Tuning an antibody Fv against a cupin domain

The starting design was an antibody Fv modelled against a Cupin type-2 domain-containing protein. The structures and effects described here came from structure prediction rather than experiment, and real binding may differ.

Target: MKVIHPQDAQFFMDGPEVCRQYIATEKITFGTSTLLPGQTGGTDPGHGEGHEIFYCSRGHVAVFNRDSEKYYELREGDILLIEEGEPHQISNIGTETAVITWSCAPHA

Starting design: VH: QVQLQESGPGLVKPSQTLSLTCSFSGFSSITLAMDAGWIRQPSGKGLEWLAHIYLQDLKRYNPSLKSRLTISKDTSKNQVSLKITSVTAADTAVYFCAHYIVKRRRIDYWGQGTLVTVSS VL: DIQMTQSTSSLSASVGDRVTITCRASQSISKYLNWYQQKPGKAVKLLIYYSDVLASGVPSRFSGSGSGTDYTLTISSLQQEDFATYFCQQAYSYPWTFGQGTKLEIK

Backbone model:
């Protein structure tokens, strides 16, 4: 067992989206995305051989799939299943900081 | 400002081991240096992806070179290293280190490259 | 391994021209196609990923398109700083592979 602390996560920015990747093994990735009110994150092209989940840990977001041209709203506690190769982009449509927890399996 | 700097030997004799080091700066966390890898460009030829290494020591190698490649990290120094064993003239190239965002399927930052020549 | 082919190794153009550079994959790569710019003495720069998504800080005169096996990079109005070598790269499956490059030269 290992504890992964936030300061040990890999940070990257995708536009205004603050991403923290805590885990990246051959079997799974795990991390978080943070957006301030009104911000729209980067386009993720999708995970070609696996699934991804979004868990809305805080706030209110819309997730856009540019291939289907559909939006999916998530409120705190909601989960979105993202299937193989589905592109997605997160917008914070609420009035507070949004946090999305994500995980891919297997690793992309 | 994110910066990547390659360090290498310049000249290596055939059959020896080529060792390269990449130093990262401008990242907010030492763990950012671990999502990195290596690409090379032989003179007058295209780019060839070699290897990369992730946070929990996930390593991926180009299958055509895997038996000769070792990628490693030193998080205390913000460094990623590559070793290529049993080098030949075919290993003469400019070697680039790069920062990968594999979750976004892209290579975000590249170093300027360091030339390594394999010559007797 | 997926082979990436840029059929044109060198292309001559003038400032203000519209330029198109092509890239073909040996199999469908589902838009997991990136474009990079290489200049002598400079770090390689990401221009476009996922076929047509512009990387942060890249001028809007750059655009990408394509699907399946055929992809293009377009510069709508060529600037002096755009003379460089351009590489496509597939990120569909490992090993990630690159095209051989297209050198864009001043006419």
């Amino acid at each position: 067992m290992k504890v992964i602390h936030p300061q040990d996560a890999q940070f990257f920015m995708d536009g205004p989206e603050v991403c923290r990747q805590y885990i990246a093994t051959e079997k799974i990735t795990f991390g978080t995305s943070t957006l301030l009110p009104g911000q729209t994150g980067g386009t993720d092209p999708g995970h070609g051989e696996g699934h991804e989940i979004f868990y809305c840990s805080r706030g209110h977001v819309a997730v856009f799939n540019r291939d289907s041209e559909k939006y999916y709203e998530l409120r705190e506690g909601d989960i979105l299943l993202i299937e193989e190769g589905e592109p997605h982009q997160i917008s914070n449509i609420g009035t507070e900081t949004a946090v999305i927890t994500w995980s891919c399996a297997p690793h992309a | 400002q994110v910066q990547l700097q390659e360090s290498g030997p310049g000249l290596v004799k055939p059959s020896q081991t080529l060792s390269l080091t990449c130093s990262f700066s401008g990242f907010s966390s030492i763990t950012l240096a671990m999502d990195a890898g290596w690409i090379r460009q032989p003179s007058g030829k295209g780019l060839e992806w070699l290897a990369h290494i992730y946070l929990q020591d996930l390593k991926r190698y180009n299958p055509s070179l895997k038996s000769r490649l070792t990628i490693s990290k030193d998080t205390s120094k913000n460094q990623v290293s590559l070793k290529i064993t049993s080098v030949t003239a075919a290993d003469t190239a400019v070697y680039f280190c790069a920062h990968y965002i594999v979750k976004r399927r892209r290579i975000d930052y590249w170093g300027q490259g360091t030339l390594v020549t394999v010559s007797s | 391994d997926i082979q990436m082919t840029q059929s044109t190794s060198s292309l001559s153009a003038s400032v203000g021209d519209r330029v198109t550079i092509t890239c073909r994959a040996s199999q469908s790569i589902s838009k997991y196609l990136n474009w990079y710019q290489q200049k002598p003495g400079k770090a390689v720069k990401l221009l476009i990923y996922y076929s047509d998504v512009l990387a942060s800080g890249v001028p809007s005169r750059f655009s990408g398109s394509g699907s399946g096996t055929d992809y293009t990079l377009t510069i709508s109005s060529l600037q002096q700083e755009d003379f460089a070598t351009y590489f496509c790269q597939q990120a569909y499956s490992y090993p990630w592979t690159f095209g051989q490059g297209t050198k864009l030269e001043i006419k």

Residues are numbered sequentially along each chain, not by an antibody scheme, and binder residues are marked VH or VL.

The Fv sat across three patches. CDR-H1 lay along target Q7 to F11, and CDR-H2 along target Y22 to E26. CDR-H3 faced an acidic patch, where VH K103, R104 and R106 shared salt bridges with target D14, E17, D44 and E52, while VH I101 rested on target F12. On the light chain, VL Y32, Y49, Y50 and V53 gathered around the loop bearing target T43 and P45, and VL D52 paired with target R66.

Mutant 1. The change VL Y94F had a strongly negative predicted effect. It removed only a hydroxyl from a CDR-L3 tyrosine that had no steady contact with the target, yet the complex could no longer be modelled with confidence. The contacts did not explain this, and the starting design remained the parent.

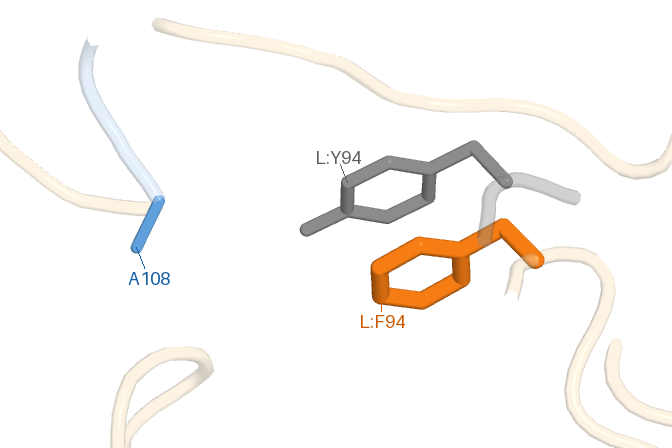
VL Y94F near target A108, with the old side chain in gray, the new one in orange and the target in blue. Here and below, any dashes link polar atoms that lie close in one sampled model; some don't hold up in repeat predictions, and the text doesn't count them.

Mutant 2. For VH L58R+R104M+R105T, the predicted effect was strongly negative. In the parent, VH L58 lay against target T25 and E26, VH R104 bridged target D14, E17 and D44, and VH R105 met target P45 and G46. The mutant had no reliable placement. Removing two positive charges beside an acidic patch was a plausible cause, though the three changes could not be separated.

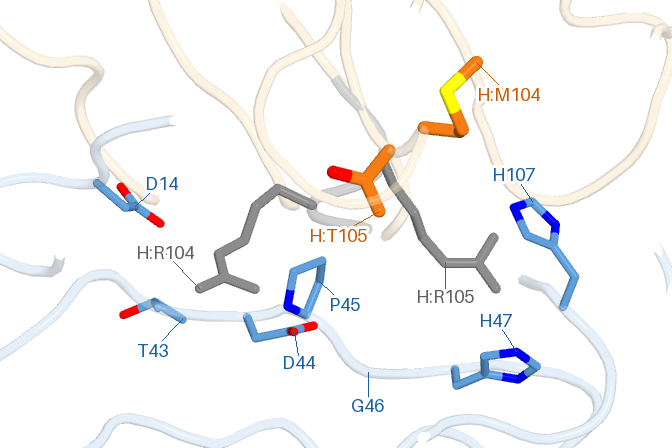
VH R104M+R105T, overlaid on the parent's pose, with target D14 and T43 to H47.

Mutant 3. Combining VH A33S+Y54K with VL A55L gave a positive predicted effect. VH S33 in CDR-H1 hydrogen-bonded to the backbone of target A9, where alanine had made no lasting contact. VH K54 leaned on target A24 as the tyrosine had, and VL position 55 stayed out of contact. Elsewhere, VH R60 gained a salt bridge to target E26, while VH T31 and D35 lost contacts along target D8 to Q10. The small polar serine may have helped, but it was not tested alone. This mutant became the parent.

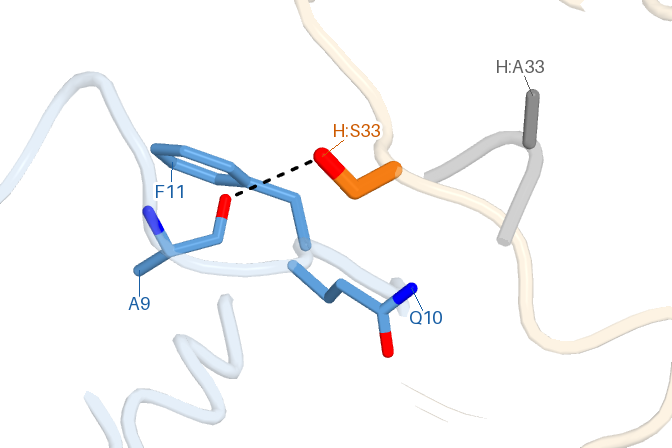
VH A33S beside target A9, Q10 and F11.

Mutant 4. VH R104K with VL Y32R+Y50W was strongly negative in its predicted effect. Both VL tyrosines had lain against target P45, as aromatic rings often do with proline, and VH R104 had touched target F12 and three acidic residues. No trustworthy pose emerged, so the fault could not be assigned to one change.

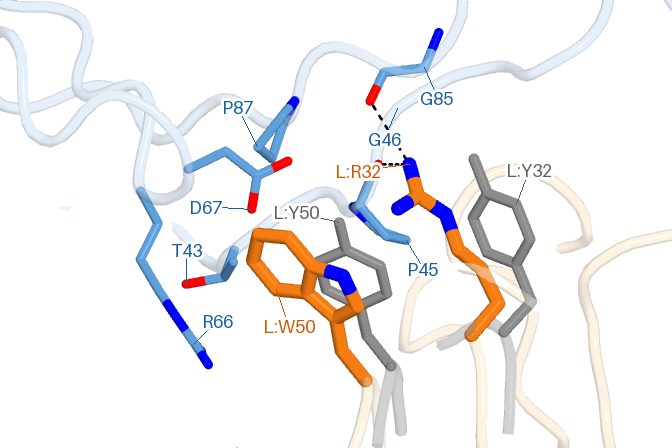
VL Y32R+Y50W around target T43, P45, R66 and P87.

Mutant 5. On its own, VL Y50H had a strongly negative predicted effect. The CDR-L2 tyrosine had spanned target T43, P45, R66 and P87. Histidine kept only the packing on P45, adding a hydrogen bond from its backbone to R66, and VH R104 came off target F12. The smaller, more polar ring probably covered this surface less well.

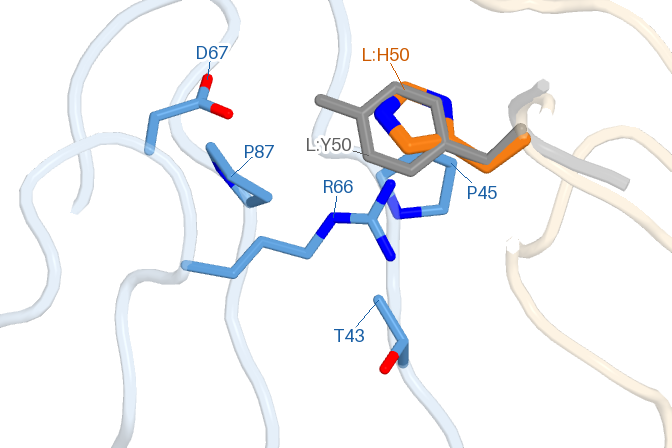
VL Y50H among target T43, P45, R66, D67 and P87.

Mutant 6. With VH S33N+D35Y+L55R, the predicted effect was large and negative. VH S33 had bonded to the backbone of target A9, VH D35 had grazed target Q10 and Q21, and VH L55 had nestled against target Q10 and Q21 to A24. The Fv could not be placed confidently afterward. All three replacements were larger, so crowding was one possible reason.

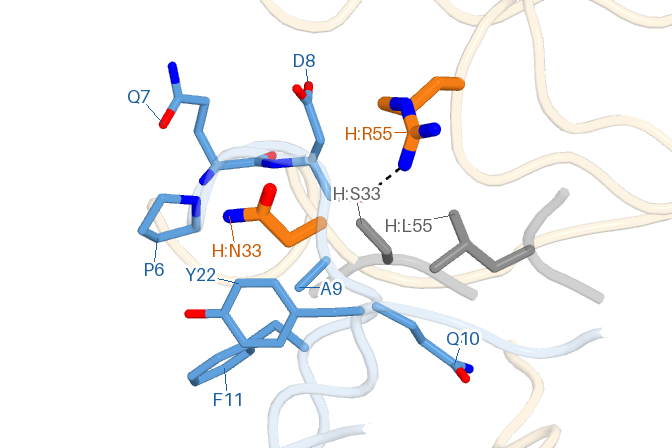
VH S33N+L55R with target P6 to F11 and Y22.

Mutant 7. The single change VH K103H produced a strongly negative predicted effect. Lysine had rested on target W102 and formed salt bridges with target D44 and E52. Histidine still met W102 but offered only a hydrogen bond to D44. VL Y32 and Y50 gained bonds to the target backbone, while VH R104 left target F12 and VL Y50 left target R66. Being shorter and mostly uncharged, histidine was probably a poor partner for two carboxylates.

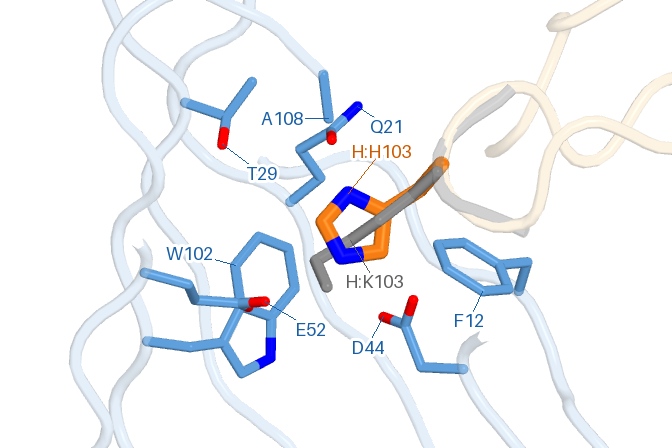
VH K103H with target F12, D44, E52 and W102.

Mutant 8. VH L55Y+R105S was paired with VL Y49N, and the predicted effect was strongly negative. VH L55 had fitted against the target strand at Q21 to A24, VH R105 had only skimmed target P45 to G48, and the framework residue VL Y49 had both touched target T43 and bonded to its backbone. The mutant found no dependable pose. Extra bulk at VH 55 or lost reach at VL 49 could have been responsible.

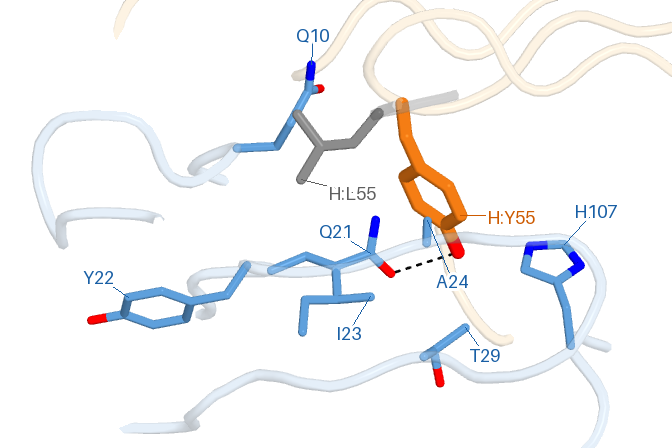
VH L55Y next to target Q10 and Q21 to A24.

Mutant 9. The predicted effect of VL Y32Q was negative. Glutamine in CDR-L1 kept the contact with target P45 and added hydrogen bonds to the backbone of P45 and G46, but the Fv shifted. New contacts appeared with target Q10, D67 and H107, whereas VH R104 lost its salt bridges to target D14 and E17, and VH Q56 its bond to target A24. The gains apparently did not repay what the shift cost.

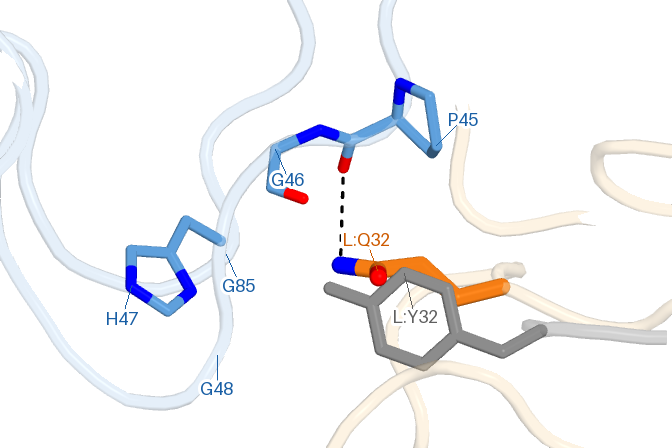
VL Y32Q beside target P45 to G48 and G85.

Mutant 10. VH R60A+K103H with VL V53N had a strongly negative predicted effect. VH R60 had engaged target E26 and H107, VH K103 had bridged target D44 and E52, and VL V53 had sat on target T43. No convincing complex was modelled. VH K103H had already been damaging alone, so little could be learned about its companions.

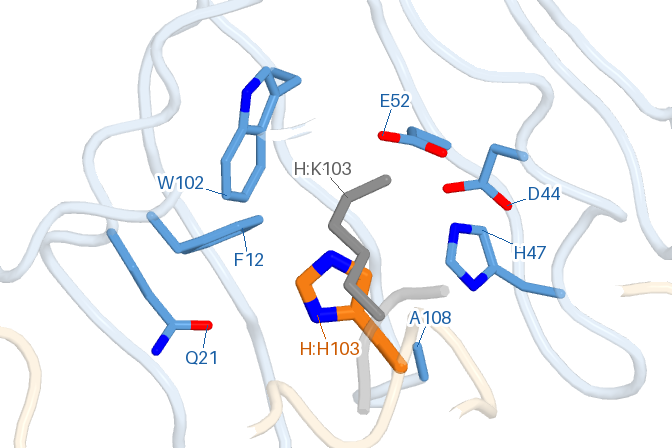
VH K103H among target D44, H47, E52 and W102.

Mutant 11. For VH T31K+L32I+R104K, the predicted effect was about neutral. VH T31 and L32 had lacked steady contacts in the parent. The new K31 lay on target Q10 and made a backbone-to-backbone hydrogen bond with target F11, while I32 just brushed both. VH K104 still touched target D44 but kept only the D14 salt bridge, and VH D35 gained a bond to target Q21. Either lysine was adequate at VH 104 or the gains offset its losses. The parent was retained.

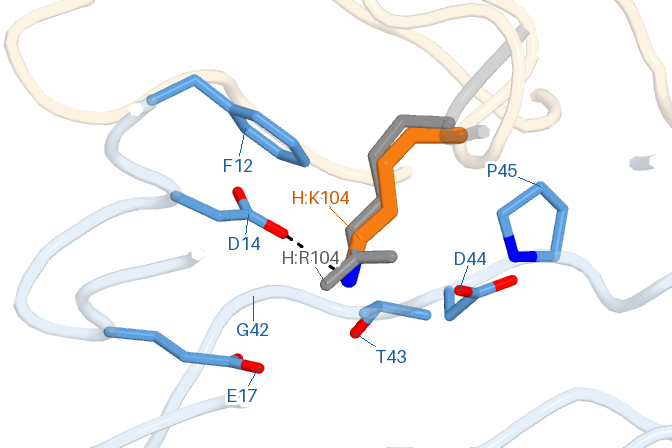
VH R104K with target F12, D14, E17 and D44.

Mutant 12. VH Q56D+R105T gave a negative predicted effect. VH Q56 had hydrogen-bonded to the backbone of target Y22 and A24 and touched T25, and aspartate traded all this for a salt bridge to target K2. VH 105 made only glancing contact before and after. VH L55 also lost target Q10, despite gains by VH T31 and VL Y32. The likelier culprit was the aspartate, which is shorter than glutamine and lacks its hydrogen-bond donor, though it was not isolated.

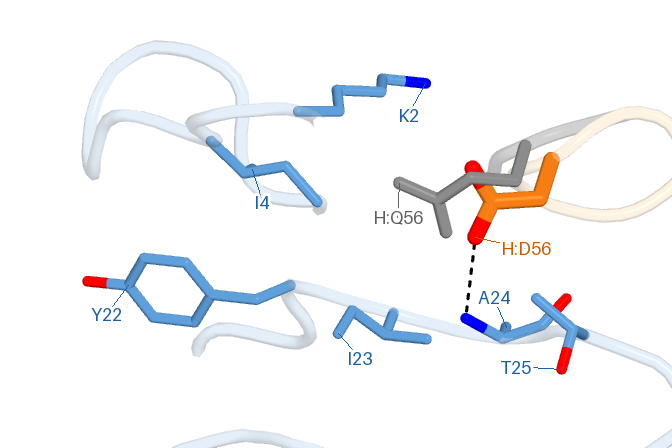
VH Q56D with target K2 and Y22 to T25.

Mutant 13. The changes VH L55D+I101V+R104T had a large negative predicted effect. They put a charge where leucine had fitted against target Q21 to A24, trimmed a side chain resting on target F12, and removed the arginine bridging target D14, E17 and D44. Any of these might explain why the pose became uncertain.

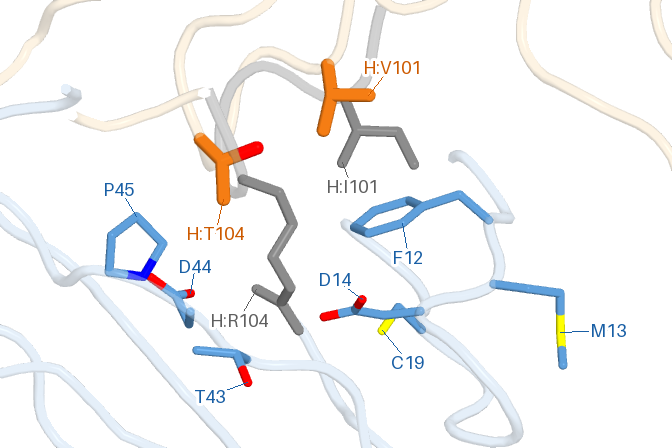
VH I101V+R104T near target F12, D14 and D44.

Mutant 14. VH I30R had a positive predicted effect. The CDR-H1 isoleucine had made no steady contact, and arginine only grazed target Q7, while VH D35 settled against target Q10. A charged residue may suit this rim position better than a hydrophobic one, but the contacts offered little explanation. The change was carried forward into the new parent.

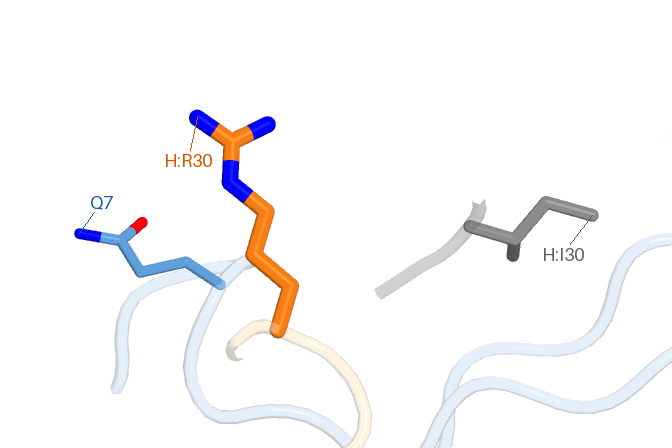
VH I30R beside target Q7.

Mutant 15. With VH V102P+R105L, the predicted effect was positive. VH V102 had scarcely reached target A108, whereas proline lay against target F12. VH L105 kept arginine's contact with target P45, suggesting that charge was unnecessary there. VL K31 and Y50 both engaged target D67. VH L55 gained target A24 and lost Y22, while VH K54 left A24 and VH D35 no longer packed against Q10. Proline may also have stiffened CDR-H3, but neither change was tested alone. Both were kept.

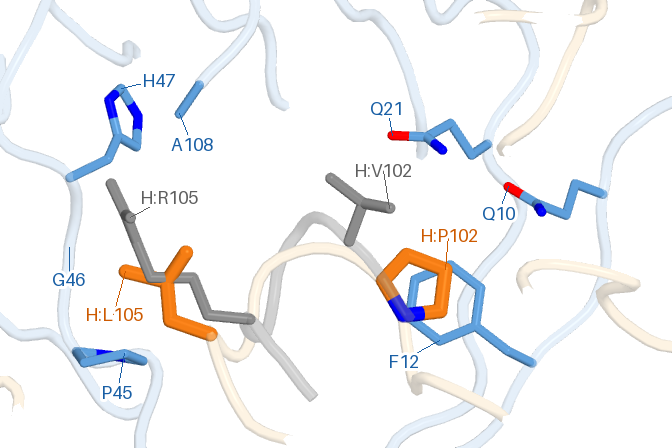
VH V102P+R105L with target F12, P45 and A108.

The best design was mutant 15, which carried VH I30R+A33S+Y54K+V102P+R105L and VL A55L. Relative to the start, their combined predicted effect was strongly positive, and the interface was modelled with confidence.

Final design: VH: QVQLQESGPGLVKPSQTLSLTCSFSGFSSRTLSMDAGWIRQPSGKGLEWLAHIKLQDLKRYNPSLKSRLTISKDTSKNQVSLKITSVTAADTAVYFCAHYIPKRLRIDYWGQGTLVTVSS VL: DIQMTQSTSSLSASVGDRVTITCRASQSISKYLNWYQQKPGKAVKLLIYYSDVLLSGVPSRFSGSGSGTDYTLTISSLQQEDFATYFCQQAYSYPWTFGQGTKLEIK

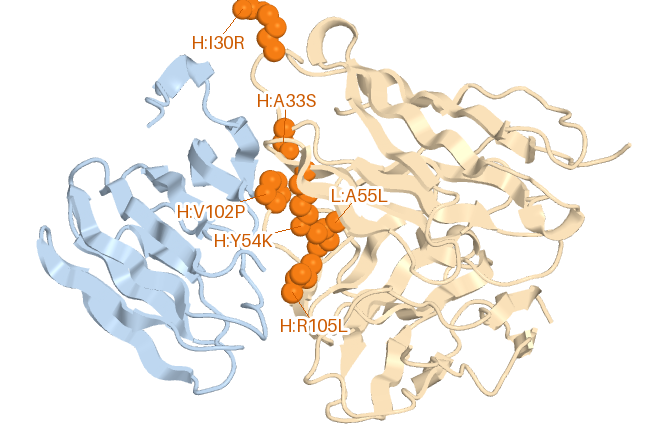
The final complex, with the target in pale blue, the binder in pale orange and side chains that differ from the start as orange spheres.

Against this target, the predictions favored long, positively charged side chains in CDR-H3: lysine at VH 103 for target D44 and E52, and arginines at VH 104 and 106 around target D14. Lysine at VH 104 was tolerated in one combination. Beside these charges, the best design used nonpolar residues, with VH I101 and P102 on target F12 and VH L105 on target P45.

Along the target strands, the favored set was a small polar residue at VH 33 by Q10 and F11, leucine at VH 55 against Q21 to A24, and glutamine at VH 56 for the backbone of Y22 and A24. Around target T43 and P45, the predictions preferred tyrosines at VL 32 and 50, and possibly VL 49. They argued most clearly against histidine at VH 103 or VL 50, glutamine at VL 32 and phenylalanine at VL 94. On the weaker evidence of combined changes, they also disfavored an uncharged residue at VH 104, aspartate at VH 56, and a bulky or charged residue at VH 55.